Minibinder variants against an Actinomycetota biotin transport ATP-binding protein

The target is the biotin transport system ATP-binding protein from Actinomycetota.

Target sequence: MLHETSLHLTERSTALVGPNGSGKSTLARLVNGLVTATTGRVLVDGLDVAREGAEVRRRVGFVFTDPAAQLVMPTAVEDVALSLRRRHRDRAQRRAAAEAVLAAHGLAGLGDRSVHSLSGGQRQLLALAGVLATDPSVLVADEPTTLLDLGNARRVGDLLLGLPQQLVLVTHDLDLAARCERALLVDAGRVVADGAAPDVVAHYRATA

Starting binder sequence: MIELTFYAEDHLDEDIDDDMVLTVILPDGEEERITFRRGSPVAATIYILRTLIEVHGARLRYAERYREAIEEILRN

Structure prediction before any mutation:
């Protein structure tokens, strides 16, 4: 449950931090319309999520904690190719574009691999690649590094923060959160701190 | 730019109860088989299905035993 809140997120990156069950993921889910506001509204680039949901979902990509939940095709190239069908209706061109996307995300040569044979880090990069291939303007990432070892978590974190997309990042990784421009501390269904990410993270560390 | 003025309850804490297998029928007539595993978050299934239908123009075909679950998922 999120209590009444008013927010304007204009920064390139905004971290959502706070304890489990605080409402962080609910806030993230409002952005792409997975959760509907009971009262009030959510606008993405002026589009009302409740009224123009399909158009908002073309603009807002979502990355879940466990990539297995969103990787639905048998092979890496097939999964990316689903995201490219609008832009590449020709099958051969679509395959080539999917291979290029894989290469750009450190997955070159892995296109014919079973998704299940990839490492956890590779699966997360693949899920990101698939979402980004739809060309969103906003990316929401819900605990995208939680299941990864340190090296892969850093790699995924660096990728996320380097994206041209506006990022909304739910994370318990406070070092990653502090690298965002802004952070929101969410506690018991309320935003209890809001400001420059290093300051909010320092505040949370001191009071947690 | 994201603007939020809201009160919200989140009803998507659920996981899928059973594996669900669907056929995705793409606009070019090609069919792909997809599976959502038991234990996957309902939120992720909603996202994927909405993306397939709304962004990629797909239609879904599935066994009658999944109909209520799929319809409930898509209703959210």
């Amino acid at each position: 449950m999120l209590h009444e809140t008013s927010l304007h997120l204009t920064e390139r990156s905004t971290a959502l931090v706070g304890p489990n069950g605080s409402g962080k993921s609910t806030l993230a889910r409002l952005v792409n319309g997975l959760v509907t506001a009971t009262t009030g509204r959510v606008l993405v680039d002026g589009l009302d999520v409740a009224r123009e949901g399909a158009e908002v979902r073309r603009r807002v990509g979502f990355v879940f904690t466990d990539p297995a939940a969103q990787l639905v095709m048998p092979t890496a190239v097939e999964d990316v190719a689903l995201s490219l069908r609008r832009r590449h209706r020709d099958r051969a061109q679509r395959r080539a574009a999917a291979e290029a996307v894989l290469a750009a995300h450190g997955l070159a040569g892995l296109g014919d691999r079973s998704v299940h044979s990839l490492s956890g880090g590779q699966r997360q990069l693949l899920a990101l690649a698939g979402v980004l291939a739809t060309d969103p303007s906003v990316l929401v990432a819900d605990e995208p590094t939680t299941l990864l070892d340190l090296g892969n978590a850093r790699r995924v974190g660096d990728l996320l923060l380097g994206l041209p997309q506006q990022l909304v990042l739910v994370t318990h990784d406070l070092d990653l959160a502090a690298r965002c421009e802004r952070a929101l501390l969410v506690d018991a269904g309320r935003v209890v701190a809001d400001g420059a990410a290093p300051d909010v993270v320092a505040h949370y560390r001191a009071t947690a | 730019m994201i603007e939020l003025t809201f009160y919200a309850e989140d009803h998507l804490d659920e996981d899928i109860d059973d594996d669900m297998v669907l056929t995705v029928i793409l606009p070019d007539g090609e069919e792909e088989r997809i599976t959502f595993r038991r234990g996957s978050p309902v939120a992720a299934t909603i996202y994927i299905l909405r993306t397939l239908i709304e962004v990629h123009g797909a239609r879904l075909r599935y066994a009658e035993r999944y109909r209520e679950a799929i319809e409930e998922i898509l209703r959210n």

All structures and binding effects described here are predicted by computation, not measured at the bench.

1. E3Y is predicted to leave the binder about as potent as its parent, the starting design. Glu3, on the binder's first strand, hydrogen bonds to target His8 and lies against His8 and Leu43. Tyrosine gives up the bond to His8 but still touches both residues and keeps the backbone pairing with Leu43, which suggests that the carboxylate is dispensable. The mutation is not carried forward.

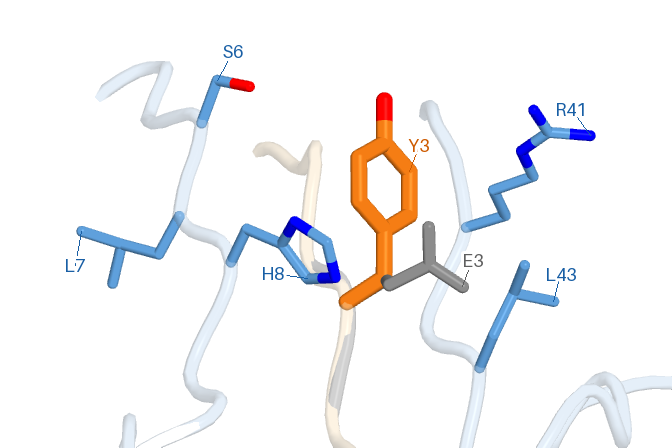
E3Y near target His8 and Leu43, with the old side chain in gray, the new one in orange and target residues in blue. Dashes in these pictures mark polar contacts in a single prediction; some don't hold up in repeat predictions, and the text doesn't count them.

2. Between the parent and the M1V candidate, neither stands out as the better predicted binder. At the binder's N-terminus, Met1 touches target Thr10 and hydrogen bonds through its backbone to Asp45. Valine preserves these interactions and adds contact with target His8 and a backbone hydrogen bond to Gln166, apparently to little effect. Met1 stays.

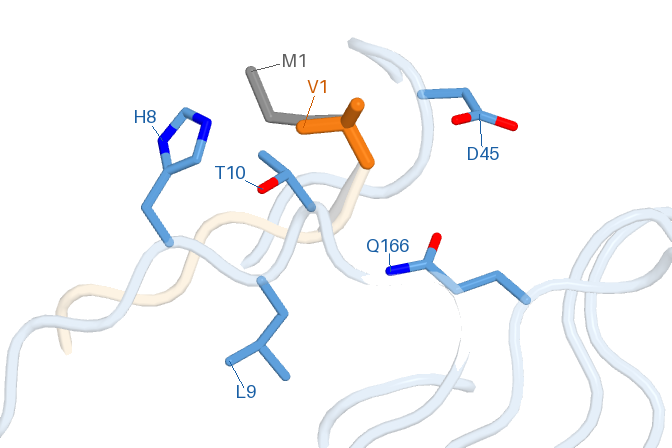
M1V beside target His8, Thr10, Asp45 and Gln166.

3. The computed outcome of I34L is no real change in binding. Ile34, on the binder's third strand, rests against target Val72, and leucine reaches both Val72 and Met73. Binder Ser40 also comes into contact with target Ala69. The two side chains are equal in size and similarly nonpolar, so either seems to suit this patch. The parent is kept.

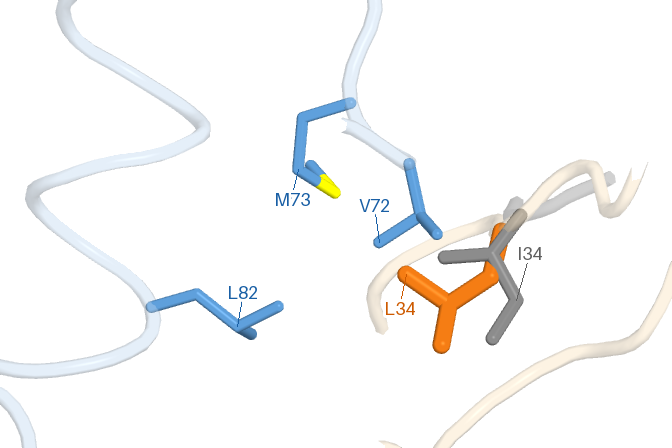
I34L with target Val72, Met73 and Leu82.

4. Here I2H is examined, and modelled binding is essentially unaffected. On the binder's first strand, Ile2 sits against target Leu9, Val31 and Gln166. Histidine retains the contact and backbone pairing with Leu9, trades Val31 for Val44, and hydrogen bonds to Gln166 and the backbone of Asp45. Binder Met1 meanwhile loses a hydrogen bond to target Asp45. Gains and losses may cancel, and Ile2 is retained.

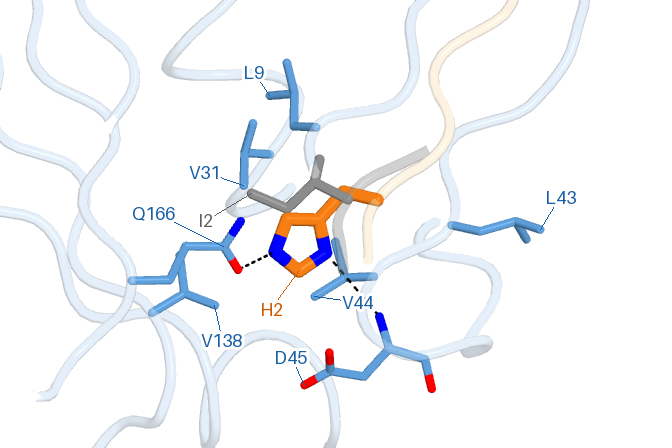
I2H among target Leu9, Val31, Val44, Asp45 and Gln166.

5. A44F is expected to make the binder less potent than the parent. Ala44, in the binder's first helix, meets target Phe64 and Ala69. Phenylalanine keeps both and extends to target Asp66, while binder Tyr47 gains contact with target Leu34 and binder Phe36 loses target Val72. A large ring beside an acidic residue may fit poorly and disturb the neighboring packing. The mutation is dropped.

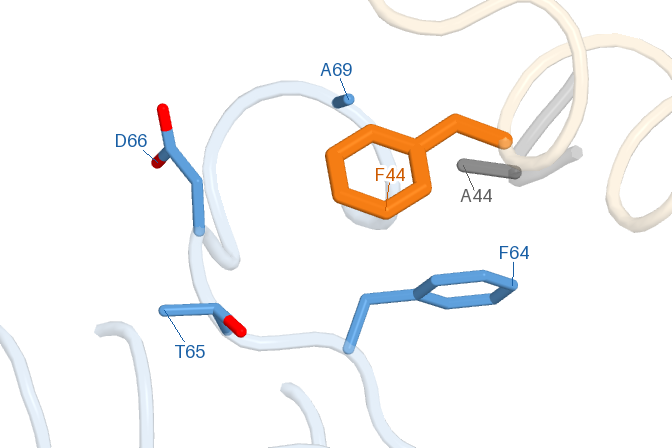
A44F facing target Phe64, Asp66 and Ala69.

6. Of the parent and the H56S candidate, the prediction prefers neither. His56, in the binder's first helix, hydrogen bonds to the backbone of target Leu82 and leans on Ser83. Serine also bonds to that backbone, although the Ser83 contact disappears. A small polar side chain thus appears sufficient here, but it offers no advantage and His56 remains.

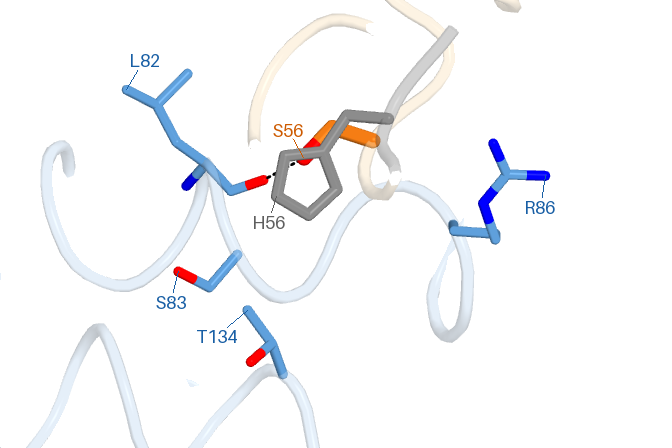
H56S near target Leu82, Ser83 and Arg86.

7. The predicted outcome of F6A is a gain in binding. Phe6, on the binder's first strand, contacts target Leu2, Thr5, Leu27 and Leu30, whereas alanine keeps only the backbone pairing with target Thr5. With the ring gone, binder Leu4 leaves target Leu9 and picks up target Thr5 and Leu27, and binder Glu9 forms a backbone hydrogen bond with target Thr38. Despite its many contacts, the ring may have crowded the site and kept the strand from settling. This candidate becomes the parent.

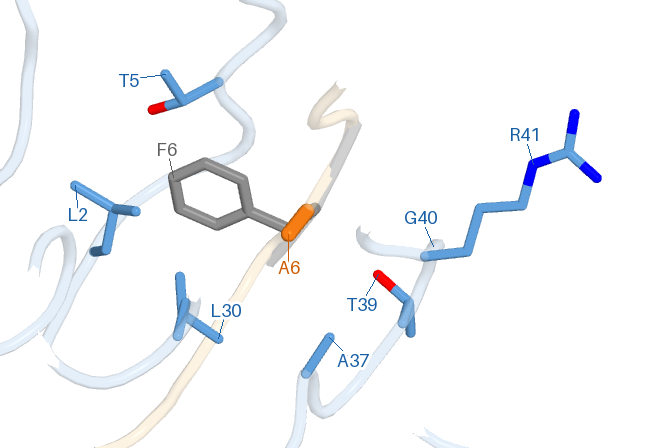
F6A with target Leu2, Thr5 and Leu30.

8. With T5S, computed binding is about the same as for the new parent. Binder Thr5, on the first strand, hydrogen bonds to target Ser6 and pairs backbone to backbone with target Arg41. Serine does both, so the methyl group that distinguishes threonine seems to contribute little. The binder keeps Thr5.

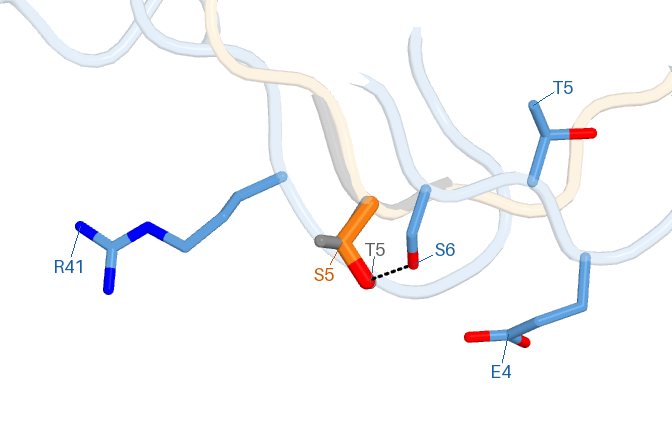
Binder mutation T5S alongside target Ser6 and Arg41.

9. A43Y is predicted to leave potency level with the parent's. Ala43, in the binder's first helix, only grazes the target, while tyrosine lies against target Arg29, Leu34 and Val35. However, binder Asp10 and Leu12 lose their contacts with target Val35 and Leu34, respectively, so the ring may simply take over surface that was already covered. New polar links, from binder Glu32 to target Arg85 and binder Arg37 to target His116, do not tip the balance. Ala43 stays.

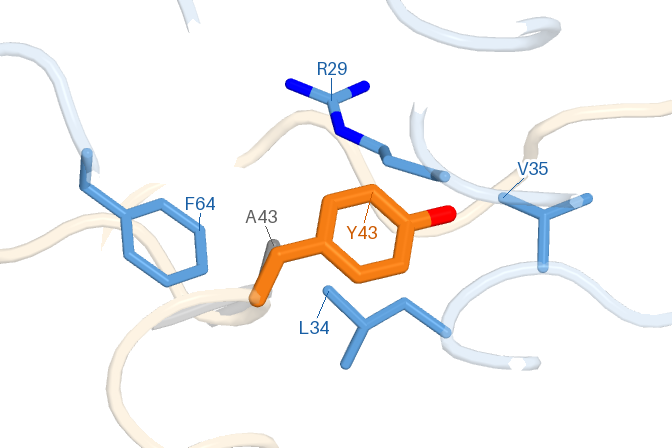
A43Y near target Arg29, Leu34, Val35 and Phe64.

10. When the Y47T candidate is set against the parent, neither is the clearly better modelled binder. Tyr47, in the binder's first helix, touches target Phe62 and Phe64 and hydrogen bonds to the Phe62 backbone. Threonine holds on to Phe64 alone, and binder Glu9 loses its bond with target Thr38. Gains elsewhere may compensate, including a backbone hydrogen bond between binder Leu12 and target Arg29 and a salt bridge between binder Glu32 and target Arg85. The parent is unchanged.

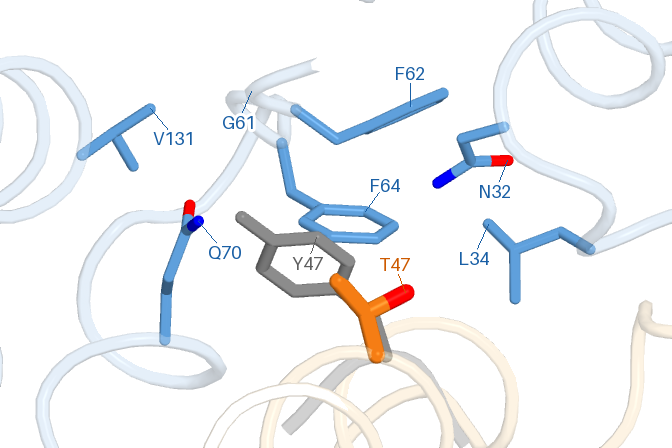
Y47T with target Leu34, Gly61, Phe62 and Phe64.

11. For L4H, the computed result is a loss of binding. Leu4, in the middle of the binder's first strand, nestles among target Thr5, Leu27, Leu30 and Val42 and pairs with the backbone of Leu7. Histidine keeps none of these as a firm contact and only brushes the target in an altered pose. Its polar ring is probably a poor match for this largely hydrophobic site. Leu4 is retained.

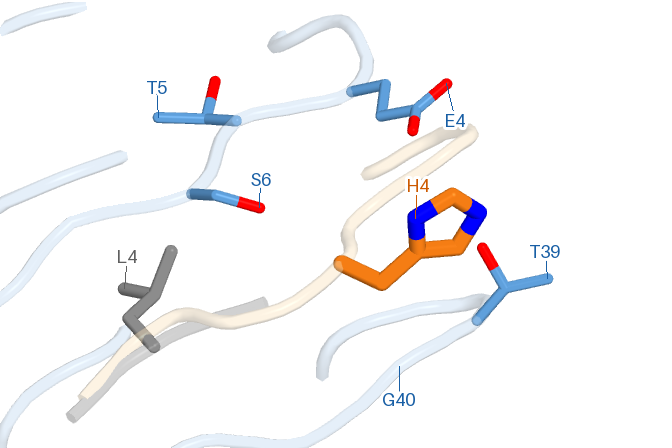
L4H near target Glu4, Thr5, Ser6 and Thr39, with the parent superimposed on the candidate's pose.

12. This candidate carries L12K, which has little effect on predicted binding. Leu12, in the loop after the binder's first strand, touches target Leu34, while lysine finds no lasting partner. Nearby, binder Asp10 exchanges its interactions with target Thr26 and Arg29 for ones with target Met1. The loop seems able to rearrange at little cost. The mutation is not adopted.

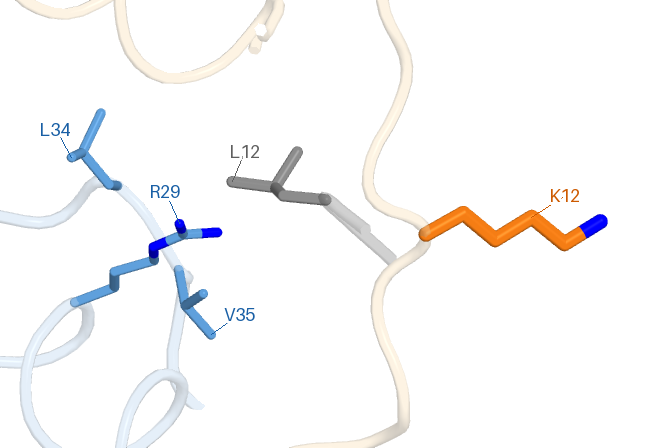
L12K beside target Arg29, Leu34 and Val35.

13. D10Y is expected to give a binder about as potent as the parent. Asp10, in the same loop, hydrogen bonds to target Thr26, touches Val35 and forms a salt bridge with Arg29. Tyrosine merely skims Thr26 and Val35, but binder His11 now contacts target Thr26 and makes a backbone hydrogen bond with Arg29. That handover may explain why losing the charge is tolerated. Asp10 remains.

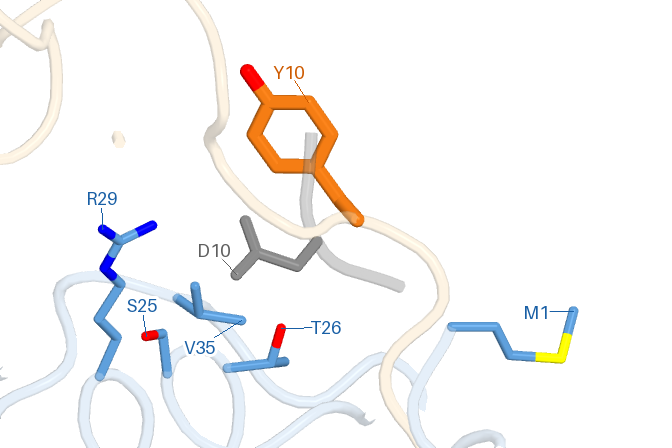
D10Y with target Thr26, Arg29 and Val35.

14. Of the parent and the L4R candidate, the better predicted binder is the parent. Arginine on the binder's first strand forfeits leucine's contacts with target Thr5, Leu27, Leu30 and Val42, along with the backbone pairing to Leu7, and makes only glancing contact with target Glu4. As with histidine, the pose shifts and binder Glu9 loses its bond with target Thr38. Both results suggest that this site resists polar or charged side chains, and Leu4 stays.

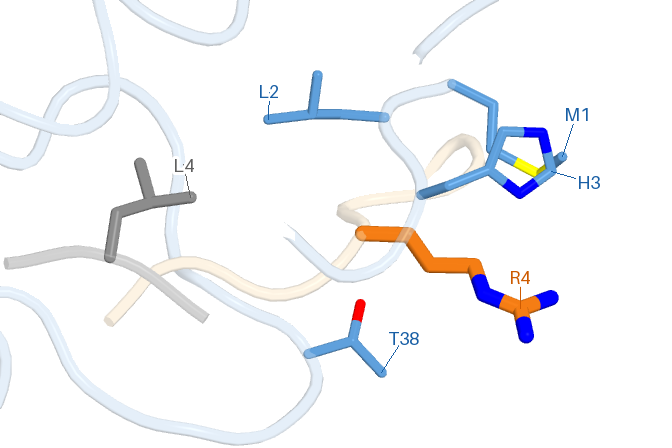
L4R near target Met1, Leu2, His3 and Thr38, with the parent superimposed on the candidate's pose.

15. The modelled outcome of I46L is stronger binding. Position 46 lies in the binder's first helix and contacts target Leu34 with either side chain. The visible difference is that neighboring binder Tyr47 now reaches target Leu34 too. Leucine branches farther from the backbone and generally suits helices better, which may improve the local fit, although the contacts alone offer only a partial explanation. This candidate becomes the parent, with F6A and I46L.

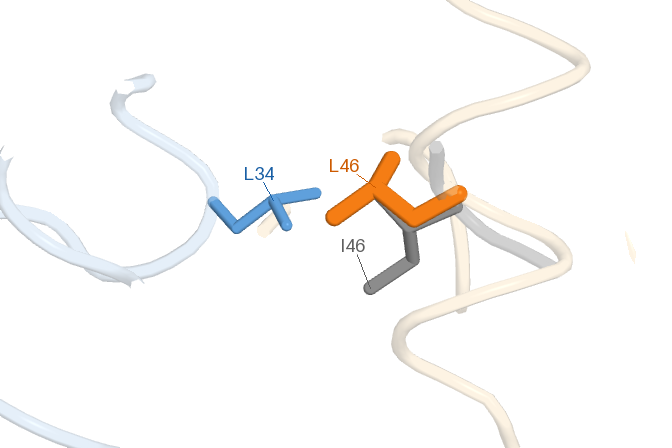
I46L next to target Leu34.

16. Here the mutation is N76Q, and predicted binding is practically unchanged. At the binder's C-terminus, both asparagine and glutamine have only marginal contact with target Thr36. Lengthening an amide side chain at the fringe of the interface creates no new interaction, and Asn76 is kept.

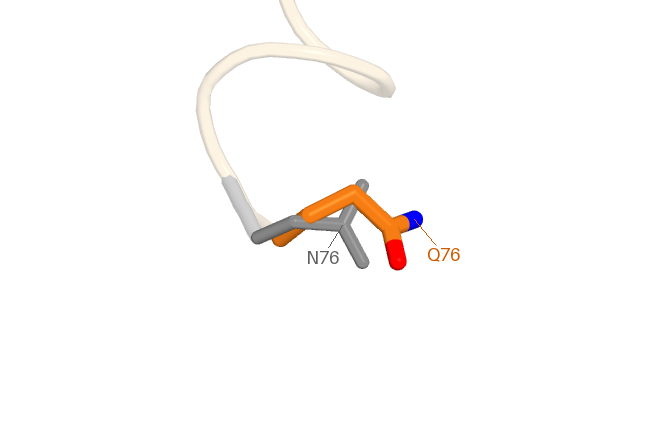
N76Q, with no target residue near enough to be drawn.

17. R50D is predicted to lower the binder's potency relative to the parent. Arg50, in the binder's first helix, hydrogen bonds to the backbone of target Gly33 and lies against target Arg57 despite their like charges. Aspartate removes that repulsion and still touches Arg57, but forms no salt bridge with it. The Gly33 bond is lost, as is the contact between binder Leu46 and target Leu34. Arginine's reach and ability to donate hydrogen bonds appear to matter more than matching charges. The mutation is discarded.

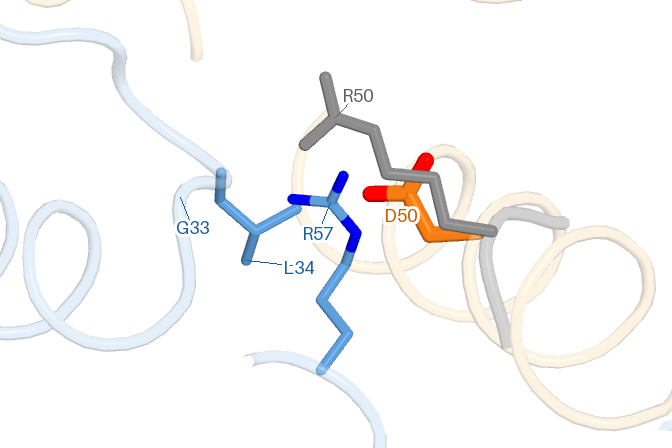
R50D with target Gly33, Leu34 and Arg57.

18. Between the parent and the L26F candidate, the better computed binder is the candidate. Leu26, on the binder's second strand, touches only target Arg85, while phenylalanine spans Arg85 and Leu82. In addition, binder Thr35 pairs with the backbone of target Val72, binder Tyr47 reaches target Gly61, and binder His56 meets target Arg85. The broader ring plausibly covers leucine and the arginine side chain together and helps seat the surrounding surface. The mutation is kept.

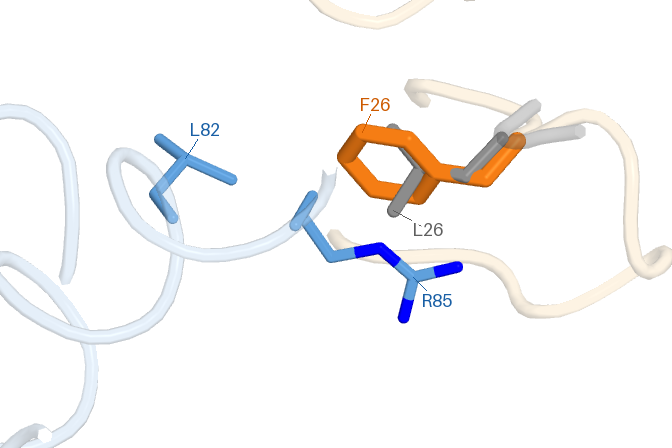
L26F beside target Leu82 and Arg85.

The best design overall combines F6A, L26F and I46L. It is predicted to bind far better than the starting design, and its interface is modelled with confidence.

Final binder sequence: MIELTAYAEDHLDEDIDDDMVLTVIFPDGEEERITFRRGSPVAATLYILRTLIEVHGARLRYAERYREAIEEILRN

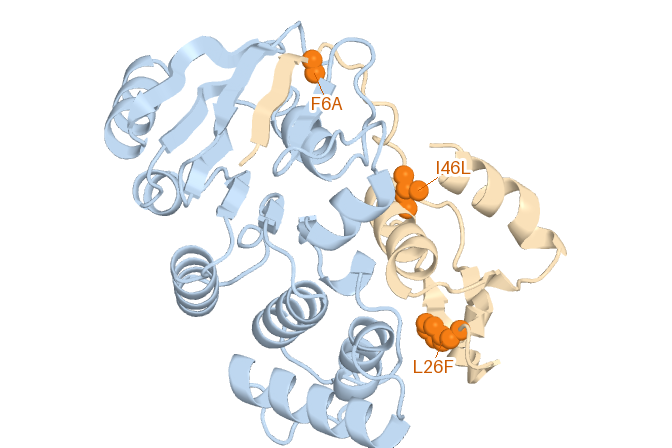
The whole final complex, with the target in pale blue, the binder in pale orange and the side chains changed by F6A, L26F and I46L as orange spheres.

The predictions favor a binder whose first strand pairs, backbone to backbone, with target Thr5, Leu7 and Leu9 on one side and target Arg41 and Leu43 on the other. Within that binder strand, they favor nonpolar leucine at position 4, reaching target Leu27, Leu30 and Val42, together with a small residue at position 6 that seems to leave it room.

The binder's first helix and its second and third strands carry much of the remaining interface. The preferred binder residues are a small alanine at 44 against target Phe64 and Ala69, leucine at 46 against target Leu34, a long hydrogen bond donor such as arginine at 50 for the backbone of target Gly33, and an aromatic ring at 26 across target Leu82 and Arg85. Either isoleucine or leucine serves at binder position 34, next to target Val72.

The binder's termini and positions 2, 3, 5, 10, 12, 43, 47 and 56 each accept the one substitution tried with little predicted change, so gaining or losing a contact is not by itself a reliable guide. What the predictions disfavor is a polar or charged side chain at binder position 4, a bulky ring at 6 or 44, and a short acidic residue at 50.